# An antibody Fv against a bacterial radical SAM protein

The binder covers a patch of a bacterial radical SAM protein made up of one face of a helix, the loop that follows it and a neighboring strand. This surface mixes hydrophobic side chains with positively charged ones. All structures and binding effects described here come from computation rather than measurement.

Target sequence: MSLTYYVSKIQQSTGEHEVHDETCSVLPRPENRIELGKFSGCWPAVSAARKIYLTADGCKICSAGCHTR

Starting Fv: VH: EVQLVQSGAEVKKPGSSVKVSCKASGGTSNFYQISWVRQAPGQGLEWMGAILPFIDLKNYAQKFQGRVTITADESTSTAYMELSSLRSEDTAVYYCARDKNDDSNLYYWGQGTLVTVSS VL: NFMLTQPHSVSESPGKTVTISCTRSSGSISKRPVQWYQQRPGSAPTTVIYEDNKRPSGVPDRFSGSIDSSSNSASLTISGLKTEDEADYYCQSRELTEIRMVFGGGTKLTVL

Co-folded model of the target and the binder:
Amino acid sequence: MSLTYYVSKIQQSTGEHEVHDETCSVLPRPENRIELGKFSGCWPAVSAARKIYLTADGCKICSAGCHTR
Amino acid sequence: EVQLVQSGAEVKKPGSSVKVSCKASGGTSNFYQISWVRQAPGQGLEWMGAILPFIDLKNYAQKFQGRVTITADESTSTAYMELSSLRSEDTAVYYCARDKNDDSNLYYWGQGTLVTVSS
Amino acid sequence: NFMLTQPHSVSESPGKTVTISCTRSSGSISKRPVQWYQQRPGSAPTTVIYEDNKRPSGVPDRFSGSIDSSSNSASLTISGLKTEDEADYYCQSRELTEIRMVFGGGTKLTVL
């Protein structure tokens, strides 16, 4: 199953930029996120996001398996 | 391994434009950054800008904003850098460089393209 | 914005060890990956160290990288110097949230 993933432009107070799938209940507004494309899981999405933000990390809600903080 | 092959040397007149190509072969990731770096004779390396083709995200050094355009054609695995309104101080070797998978660095380098701007 | 400062030149004899420093002007160097590039005269740069201390395949283990948080600097160390190591060396880093990259001014290594 493949979902569209996004990385937030909004930096968390702890320094990271969260990665969300399209179903996330806390998905940022379109102007505050970057669409990364479709992925079969969160790890390839986080890897793509880290090209933009070195501190990109999975959202603890929708991408808990990729949340490392 | 990724190999980057650039277009050949060019001689240009002031006020004109140049478009340098950078063709990639090899590699396993569709998620990469291509940067353009130049080096004037006897000088150090100067970052000009970059593109992340998978999301068409571009960033240019302030010095080149308005004169540089970086594009990519993923169907041919080729990136382009176009520099307009050329001046004599734009005489330099222009390099493309690409990150390794999962890293945000300039791991792979092209052979360089000499652009000479003279009247 | 930040700068990376390198010595203009260093020299050392074959078989000896040299260290090239790279000092970051602002922001912690230990939180931003540092790369090192070798450029021989007339050639394109090649990567000799990435992510602070990792070597690409084919780069001999006499090349090493390190970070010193207390001086906010990175170092490239080359042991067992060979005449083929004579080149310009550049450090490079970026910010956490920007794809913009910054190079050090370069260091000319002479092997005498």
């Amino acid at each position: 199953m493949s979902l569209t993933y996004y990385v937030s432009k909004i930096q968390q107070s702890t320094g990271e930029h969260e990665v969300h799938d399209e179903t996330c209940s806390v998905l940022p507004r379109p102007e505050n996120r970057i669409e990364l494309g479709k992925f079969s899981g969160c790890w390839p999405a986080v890897s793509a996001a880290r090209k933009i933000y070195l501190t990109a990390d999975g959202c603890k809600i929708c991408s808990a398996g990729c949340h490392t903080r | 391994e990724v190999q980057l092959v650039q277009s050949g040397a060019e001689v240009k007149k002031p006020g004109s434009s140049v478009k340098v190509s950078c063709k990639a072969s090899g590699g396993t990731s569709n998620f990469y950054q291509i940067s353009w770096v130049r080096q004037a004779p006897g000088q150090g390396l100067e970052w000009m800008g970059a593109i992340l083709p998978f999301i068409d995200l571009k960033n240019y050094a302030q010095k080149f904003q308005g004169r540089v355009t970086i594009t990519a054609d993923e169907s041919t695995s080729t990136a382009y850098m176009e520099l307009s309104s050329l001046r004599s101080e734009d005489t330099a070797v222009y390099y493309c460089a690409r990150d390794k998978n999962d890293d945000s660095n300039l791991y792979y380098w092209g052979q360089g393209t000499l652009v000479t701007v003279s009247s | 914005n930040f700068m990376l400062t390198q010595p203009h030149s260093v020299s050392e004899s074959p078989g000896k060890t040299v260290t090239i420093s790279c000092t970051r002007s602002s922001g912690s160097i230990s939180k931003r990956p540092v790369q090192w590039y070798q450029q021989r005269p007339g050639s394109a740069p090649t990567t000799v160290i990435y992510e602070d201390n990792k070597r690409p395949s084919g780069v001999p283990d006499r090349f090493s990288g390190s970070i010193d948080s207390s001086s906010n600097s990175a170092s490239l160390t080359i042991s067992g110097l060979k005449t083929e190591d004579e080149a310009d060396y550049y450090c490079q880093s970026r910010e956490l949230t920007e794809i913009r990259m910054v190079f050090g001014g370069g260091t000319k290594l002479t092997v005498l």

Binder residues carry the prefix VH or VL, and all others belong to the target. Numbering runs sequentially along each chain and follows no antibody scheme. Each variant is made from, and compared with, the baseline, meaning the best design so far.

## The VH loops and the target helix

Problem: Does VH F31A cost us anything in binding to the target?

Solution: No, predicted binding holds about level. In CDR-H1, the phenylalanine rests against target F39 and A48, while alanine reaches only A48. The F39 contact therefore seems dispensable here. The baseline keeps phenylalanine.

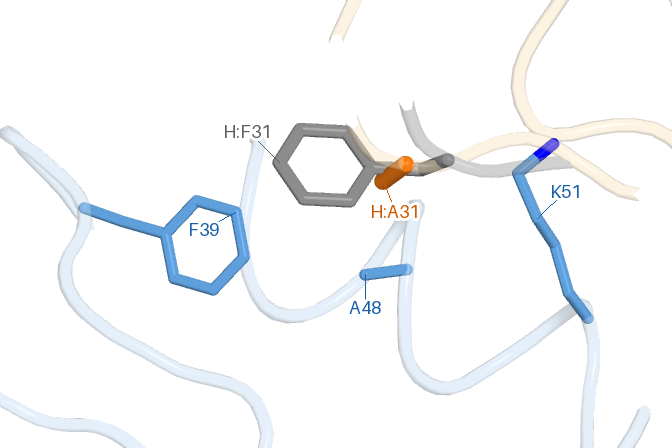
VH F31A beside target F39, A48 and K51, with the old side chain gray, the new one orange and target residues blue. Dashes in these pictures mark polar contacts in a single prediction; the text goes by what most predictions agree on, which may be fewer bonds.

Problem: Would VH S104G strengthen how the binder grips the target?

Solution: No, the modelled grip weakens, and serine stays. This CDR-H3 residue only grazes target R50, K51 and L54, yet the glycine variant cannot be placed on the target with confidence. Glycine may make the loop too flexible.

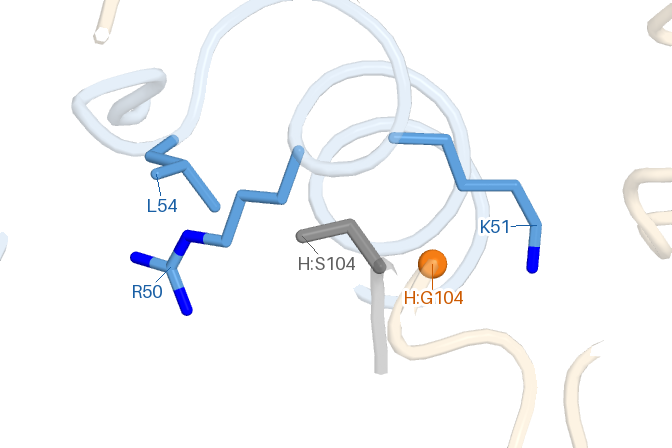
VH S104G with target R50, K51 and L54.

Problem: Would dropping VH Q33I from the panel mean missing a better binder?

Solution: Yes, it is predicted to bind better, and it becomes the baseline. Glutamine in this CDR-H1 position hardly reaches target K51, whereas isoleucine packs against it, probably along the lysine's hydrocarbon stem. Nearby packing also rearranges: VH F31 trades target F39 for L36, VH I55 reaches I34 and VL I99 meets I52, while VH L52 leaves K51 and VH F54 leaves A48.

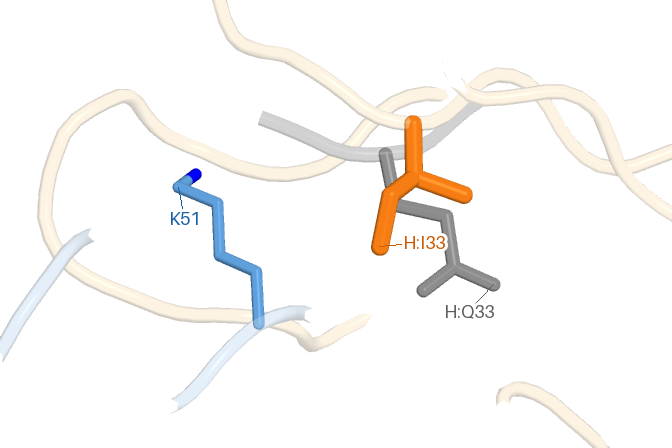
VH Q33I next to target K51.

## The two CDR3 loops around target K51 and I52

Problem: Please excuse the basic question, but what does VL R94D do to affinity?

Solution: It sharply reduces predicted affinity and is not kept. The CDR-L3 arginine hydrogen-bonds to the backbone of target K51 and I52 and lies against L54. With aspartate, no reliable binding arrangement emerges. A short, acidic side chain presumably cannot replace a long donor of hydrogen bonds.

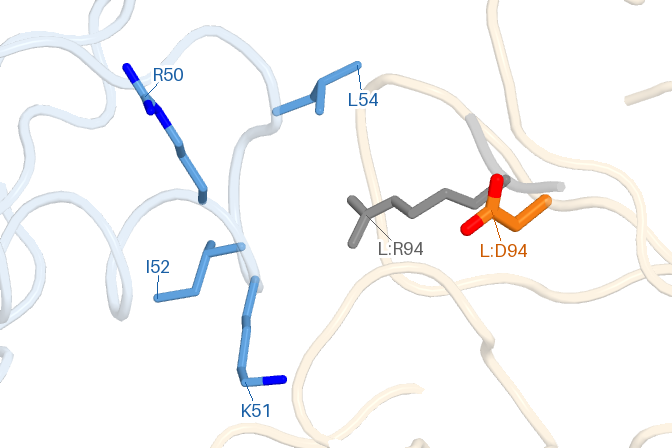
VL R94D with target R50, K51, I52 and L54.

Problem: What is your best estimate of whether VH N101D strengthens, weakens or preserves binding?

Solution: It strengthens binding, by this prediction, and joins VH Q33I in the baseline. Both residues hydrogen-bond to target K51 through their own backbone, so the contacts do not explain the gain. Adding negative charge near the lysine, with little change in size, may help.

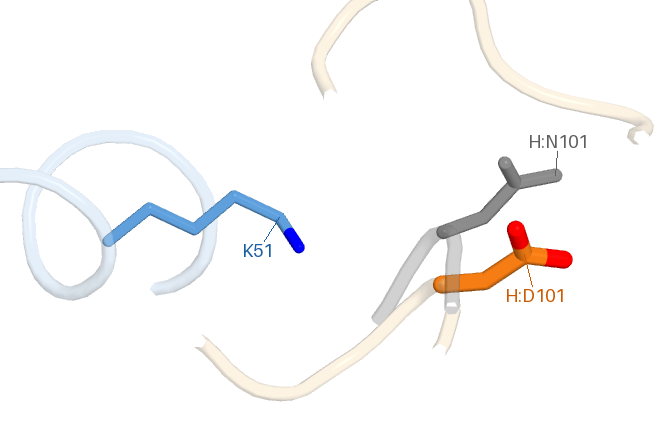
VH N101D beside target K51.

Problem: Does VL R94Y cost us any binding?

Solution: Yes, much of the predicted binding is lost, so arginine stays. The tyrosine variant has no dependable placement on the target. Although large, its rigid ring and single hydroxyl seem unable to reproduce arginine's bonds to the backbone of target K51 and I52.

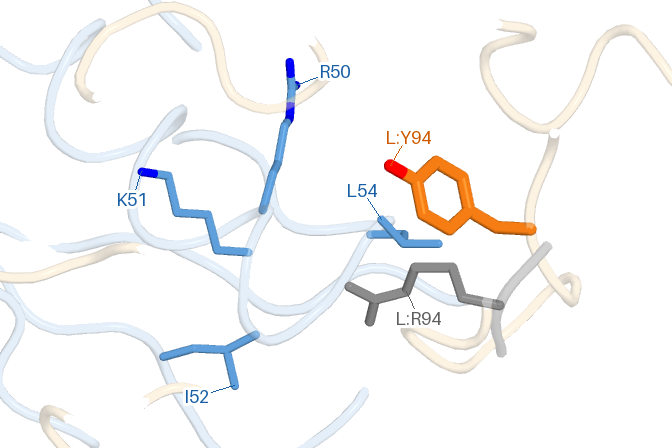
VL R94Y with target R50, K51, I52 and L54.

Problem: Would VH D101M tighten the grip on the target?

Solution: No, the computed grip weakens, and aspartate remains. Methionine settles against target F39 and A48 but gives up the backbone hydrogen bond to K51. Packing shifts elsewhere too: VH F54 and VH I55 gain contacts, while VH L52 and VH L57 leave target I52. The new hydrophobic contacts apparently do not repay the losses.

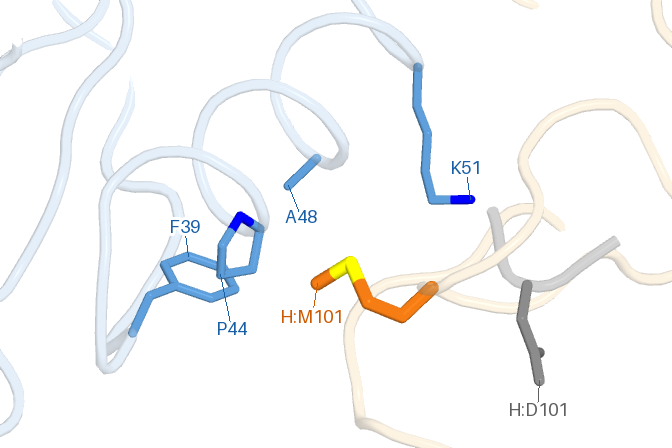
VH D101M among target F39, P44, A48 and K51.

Problem: If I left VL I99V off the panel, would I miss a better binder?

Solution: No, predicted binding declines, and the baseline is unchanged. Isoleucine in CDR-L3 packs against target I52, while valine, one carbon smaller, only brushes K51 and I52. The backbone of VH K100 also loses its hydrogen bond to target K51. Isoleucine's extra reach appears to matter.

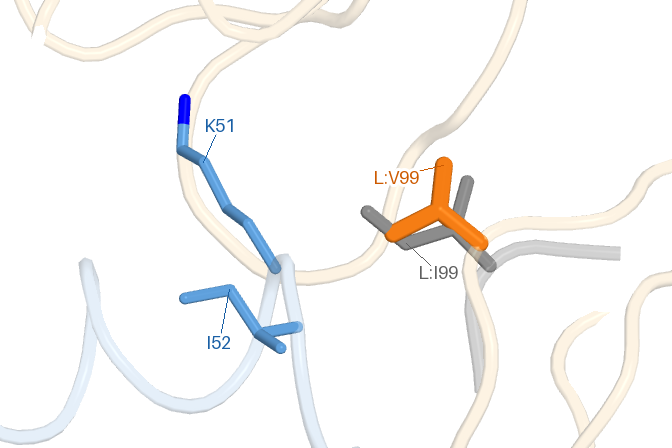
VL I99V near target K51 and I52.

## The VL loops beside target L54

Problem: A basic question, but what does VL R32S do to affinity?

Solution: It raises predicted affinity and is carried forward. Both residues at this CDR-L1 position merely skim target L54, and VH L52 and VH I55 lose packing on I52 and I34 respectively, so the contacts offer no clear reason. Removing bulk or positive charge near a basic target surface is a possible cause.

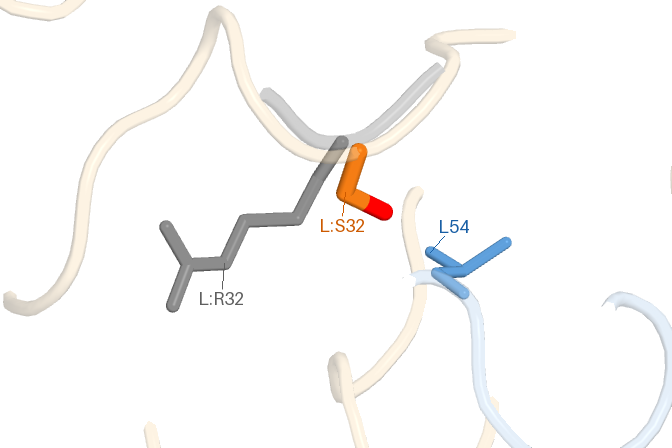
VL R32S beside target L54.

Problem: Could you estimate whether VL R94M strengthens, weakens or preserves binding?

Solution: It weakens binding greatly, by this prediction, and is set aside. Methionine keeps only a faint touch on target L54 and makes neither of arginine's hydrogen bonds to K51 and I52. A new bond from the VH F31 backbone to target K51 does not compensate. Length without hydrogen-bond donors seems insufficient.

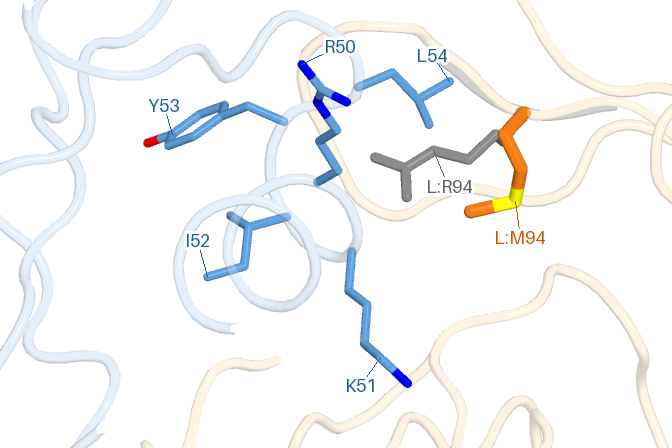
VL R94M with target R50, K51, I52, Y53 and L54.

Problem: Does VL S32L cost us anything in binding?

Solution: Yes, the predicted loss is large, and serine stays. Leucine packs against target L54, which serine scarcely reaches, so added contact alone is a poor guide. Since serine also outranks arginine, this position may favor a small polar residue over a bulky one.

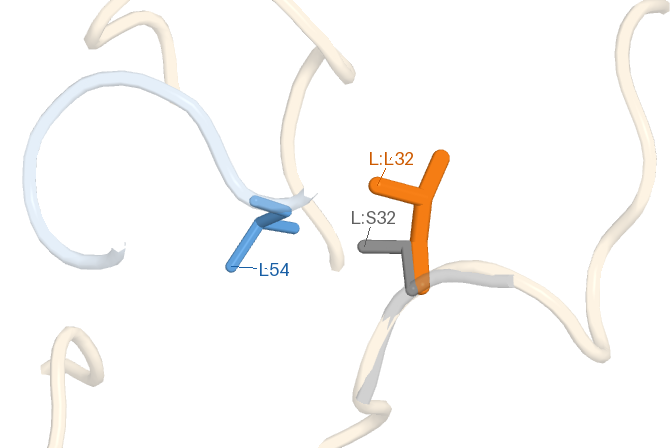
VL S32L next to target L54.

## The VH side of target K51

Problem: Would VH D101W strengthen the binder's hold?

Solution: No, the modelled hold is far weaker, and aspartate is retained. In this baseline the aspartate only lightly touches target K51, while tryptophan spreads over F39, P44 and A48. As with methionine, hydrophobic bulk seems a poor exchange for a small acid near the lysine.

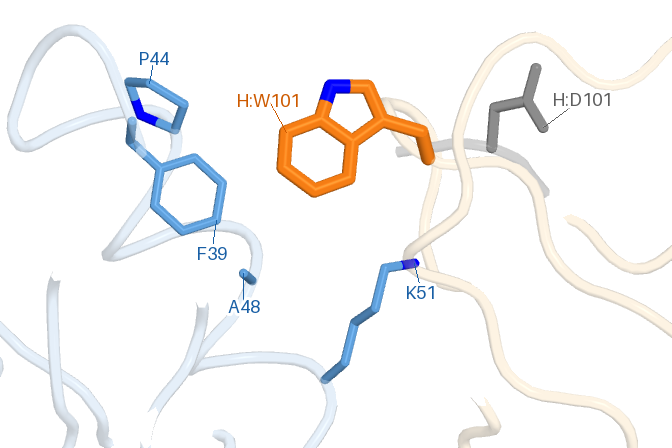
VH D101W among target F39, P44, A48 and K51.

Problem: Would skipping VH I33L mean missing a better binder?

Solution: No, it is predicted to bind about the same, so isoleucine stays. Leucine loses the packing on target K51 and finds no lasting contact of its own. However, VH L52 gains target K51 and I52, and VH I55 gains L36, which may offset the loss.

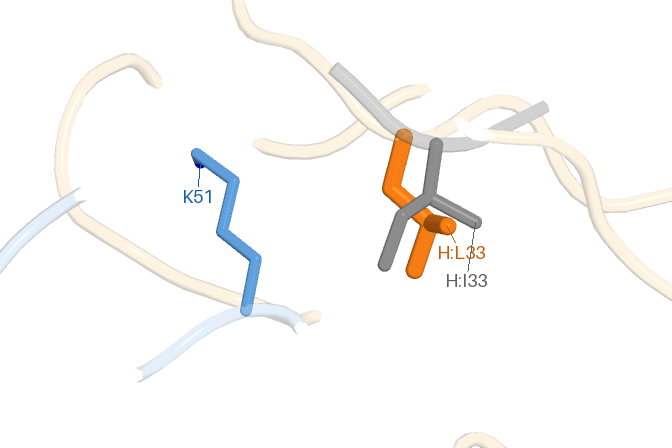
VH I33L beside target K51.

## The end of the target helix and its adjoining loop

Problem: Forgive the simple question, but what does VL T97P do to affinity?

Solution: It greatly reduces expected affinity and is not adopted. Threonine and proline both make only glancing contacts around target H17, I52 and Y53. The telling change is next door, where VL L96 loses its backbone-to-backbone hydrogen bond with target L54. Proline's ring probably constrains CDR-L3 in a shape unsuited to that bond.

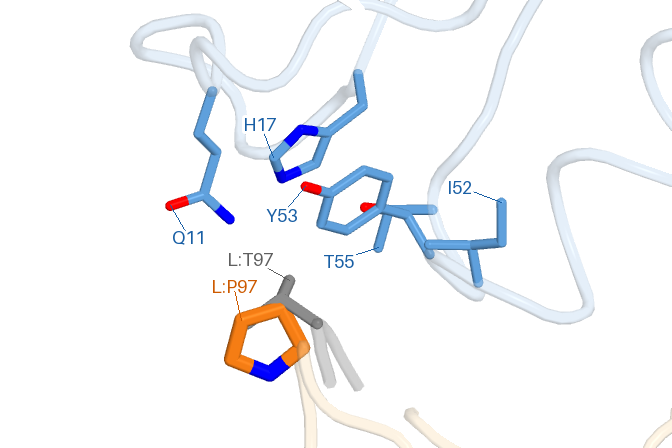
VL T97P with target Q11, H17, I52, Y53 and T55.

Problem: With VL R32S now in the baseline, do you estimate that VL R94Y strengthens, weakens or preserves binding?

Solution: It again weakens predicted binding severely, and arginine stays. The bonds to the backbone of target K51 and I52 vanish, tyrosine holds no stable contact, and the binder shifts position. VL E98 now meets target R50 and L54, while VL L96 stops packing against L54 and VL I99 against I52. This suggests that arginine helps set the binder's orientation.

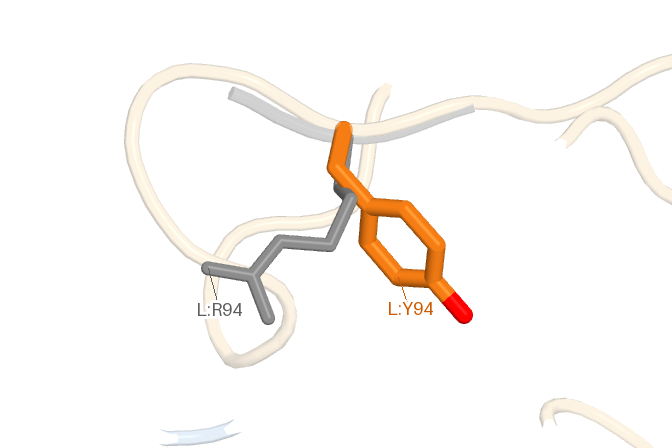
VL R94Y, with the old binder laid onto the new pose and no target residue close enough to be drawn.

Problem: Does VL L96V carry any cost in binding?

Solution: No, computed binding holds, and the baseline keeps leucine. Both residues pack against target L54 and form the same backbone-to-backbone hydrogen bond with it. That bond needs no particular side chain, which may explain why a smaller hydrophobic residue serves.

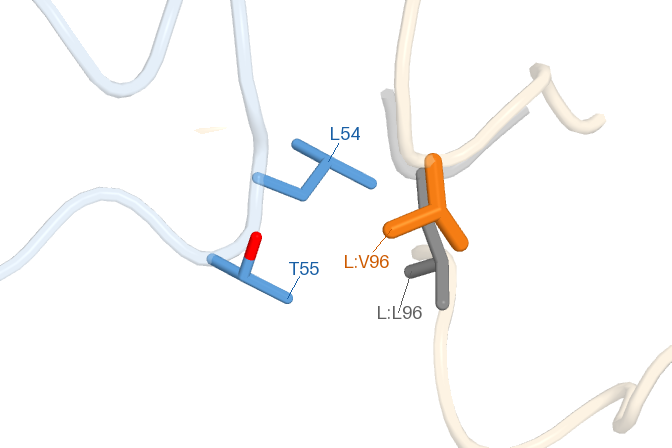
VL L96V near target L54 and T55.

Problem: Would VH D99Q strengthen the grip on the target?

Solution: No, the predicted grip is much weaker, so aspartate stays. This CDR-H3 residue forms a salt bridge with target K51, whereas neutral glutamine makes only marginal contact. Losing the charge pair is the likely cause.

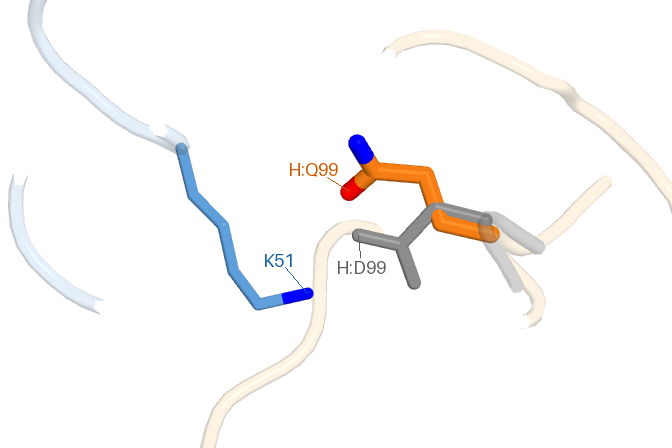
VH D99Q beside target K51.

Problem: Would we miss a better binder by dropping VL T97L?

Solution: No, modelled binding is about the same, and threonine remains. Leucine turns light touches on target Y53 and T55 into packing, and VH D102 gains a hydrogen bond and packing with target S47. The contacts do not explain why these additions bring no benefit.

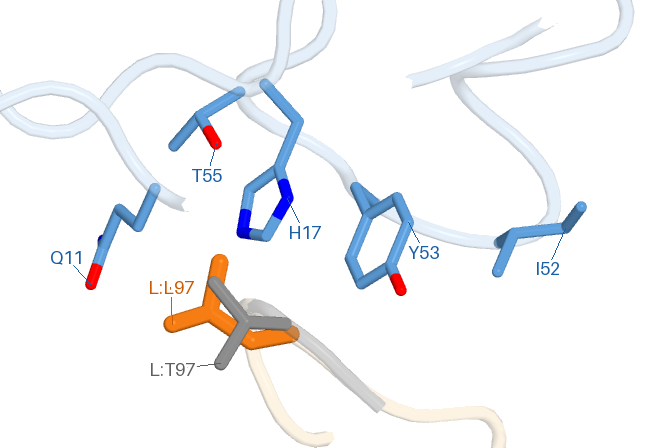
VL T97L with target Q11, H17, I52, Y53 and T55.

## The whole interface

The best design of the series carries VH Q33I + VH N101D + VL R32S. It is predicted to bind far better than the starting Fv, and its interface is modelled with confidence.

Final Fv: VH: EVQLVQSGAEVKKPGSSVKVSCKASGGTSNFYIISWVRQAPGQGLEWMGAILPFIDLKNYAQKFQGRVTITADESTSTAYMELSSLRSEDTAVYYCARDKDDDSNLYYWGQGTLVTVSS VL: NFMLTQPHSVSESPGKTVTISCTRSSGSISKSPVQWYQQRPGSAPTTVIYEDNKRPSGVPDRFSGSIDSSSNSASLTISGLKTEDEADYYCQSRELTEIRMVFGGGTKLTVL

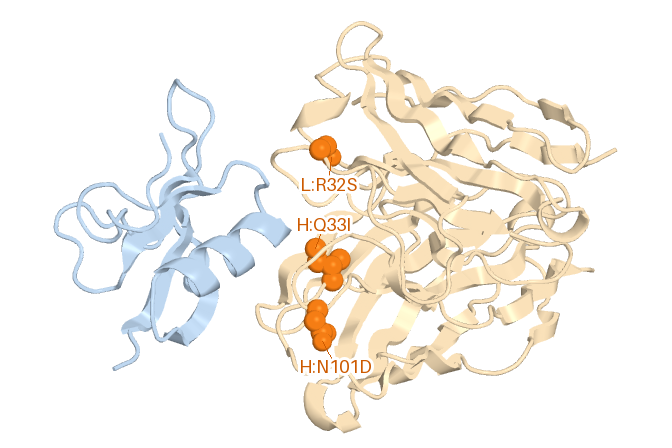
The whole final complex, with the target pale blue, the binder pale orange and the side chains that differ from the start as orange spheres.

The predictions favor a binder built around target K51, I52 and L54. For K51, they favor an acid at VH 99 to form the salt bridge, an aliphatic residue at VH 33 and a small acid at VH 101. For the backbone of K51 and I52, they favor arginine at VL 94, where every replacement tried ranks far lower. Target I52 is covered by the hydrophobic VH I55, VH L57 and VL I99, with isoleucine preferred to valine at the last of these. Target L54 rests against VL P33 and pairs with the backbone of VL 96, where leucine or valine serves.

Alanine at VH 31 and leucine at VL 97 appear tolerated in the baselines where they are tried. The predictions disfavor glycine at VH 104 and proline at VL 97, probably because of loop shape. They also disfavor large hydrophobic residues at VH 101 and bulky replacements for serine at VL 32, even when these touch more of the target.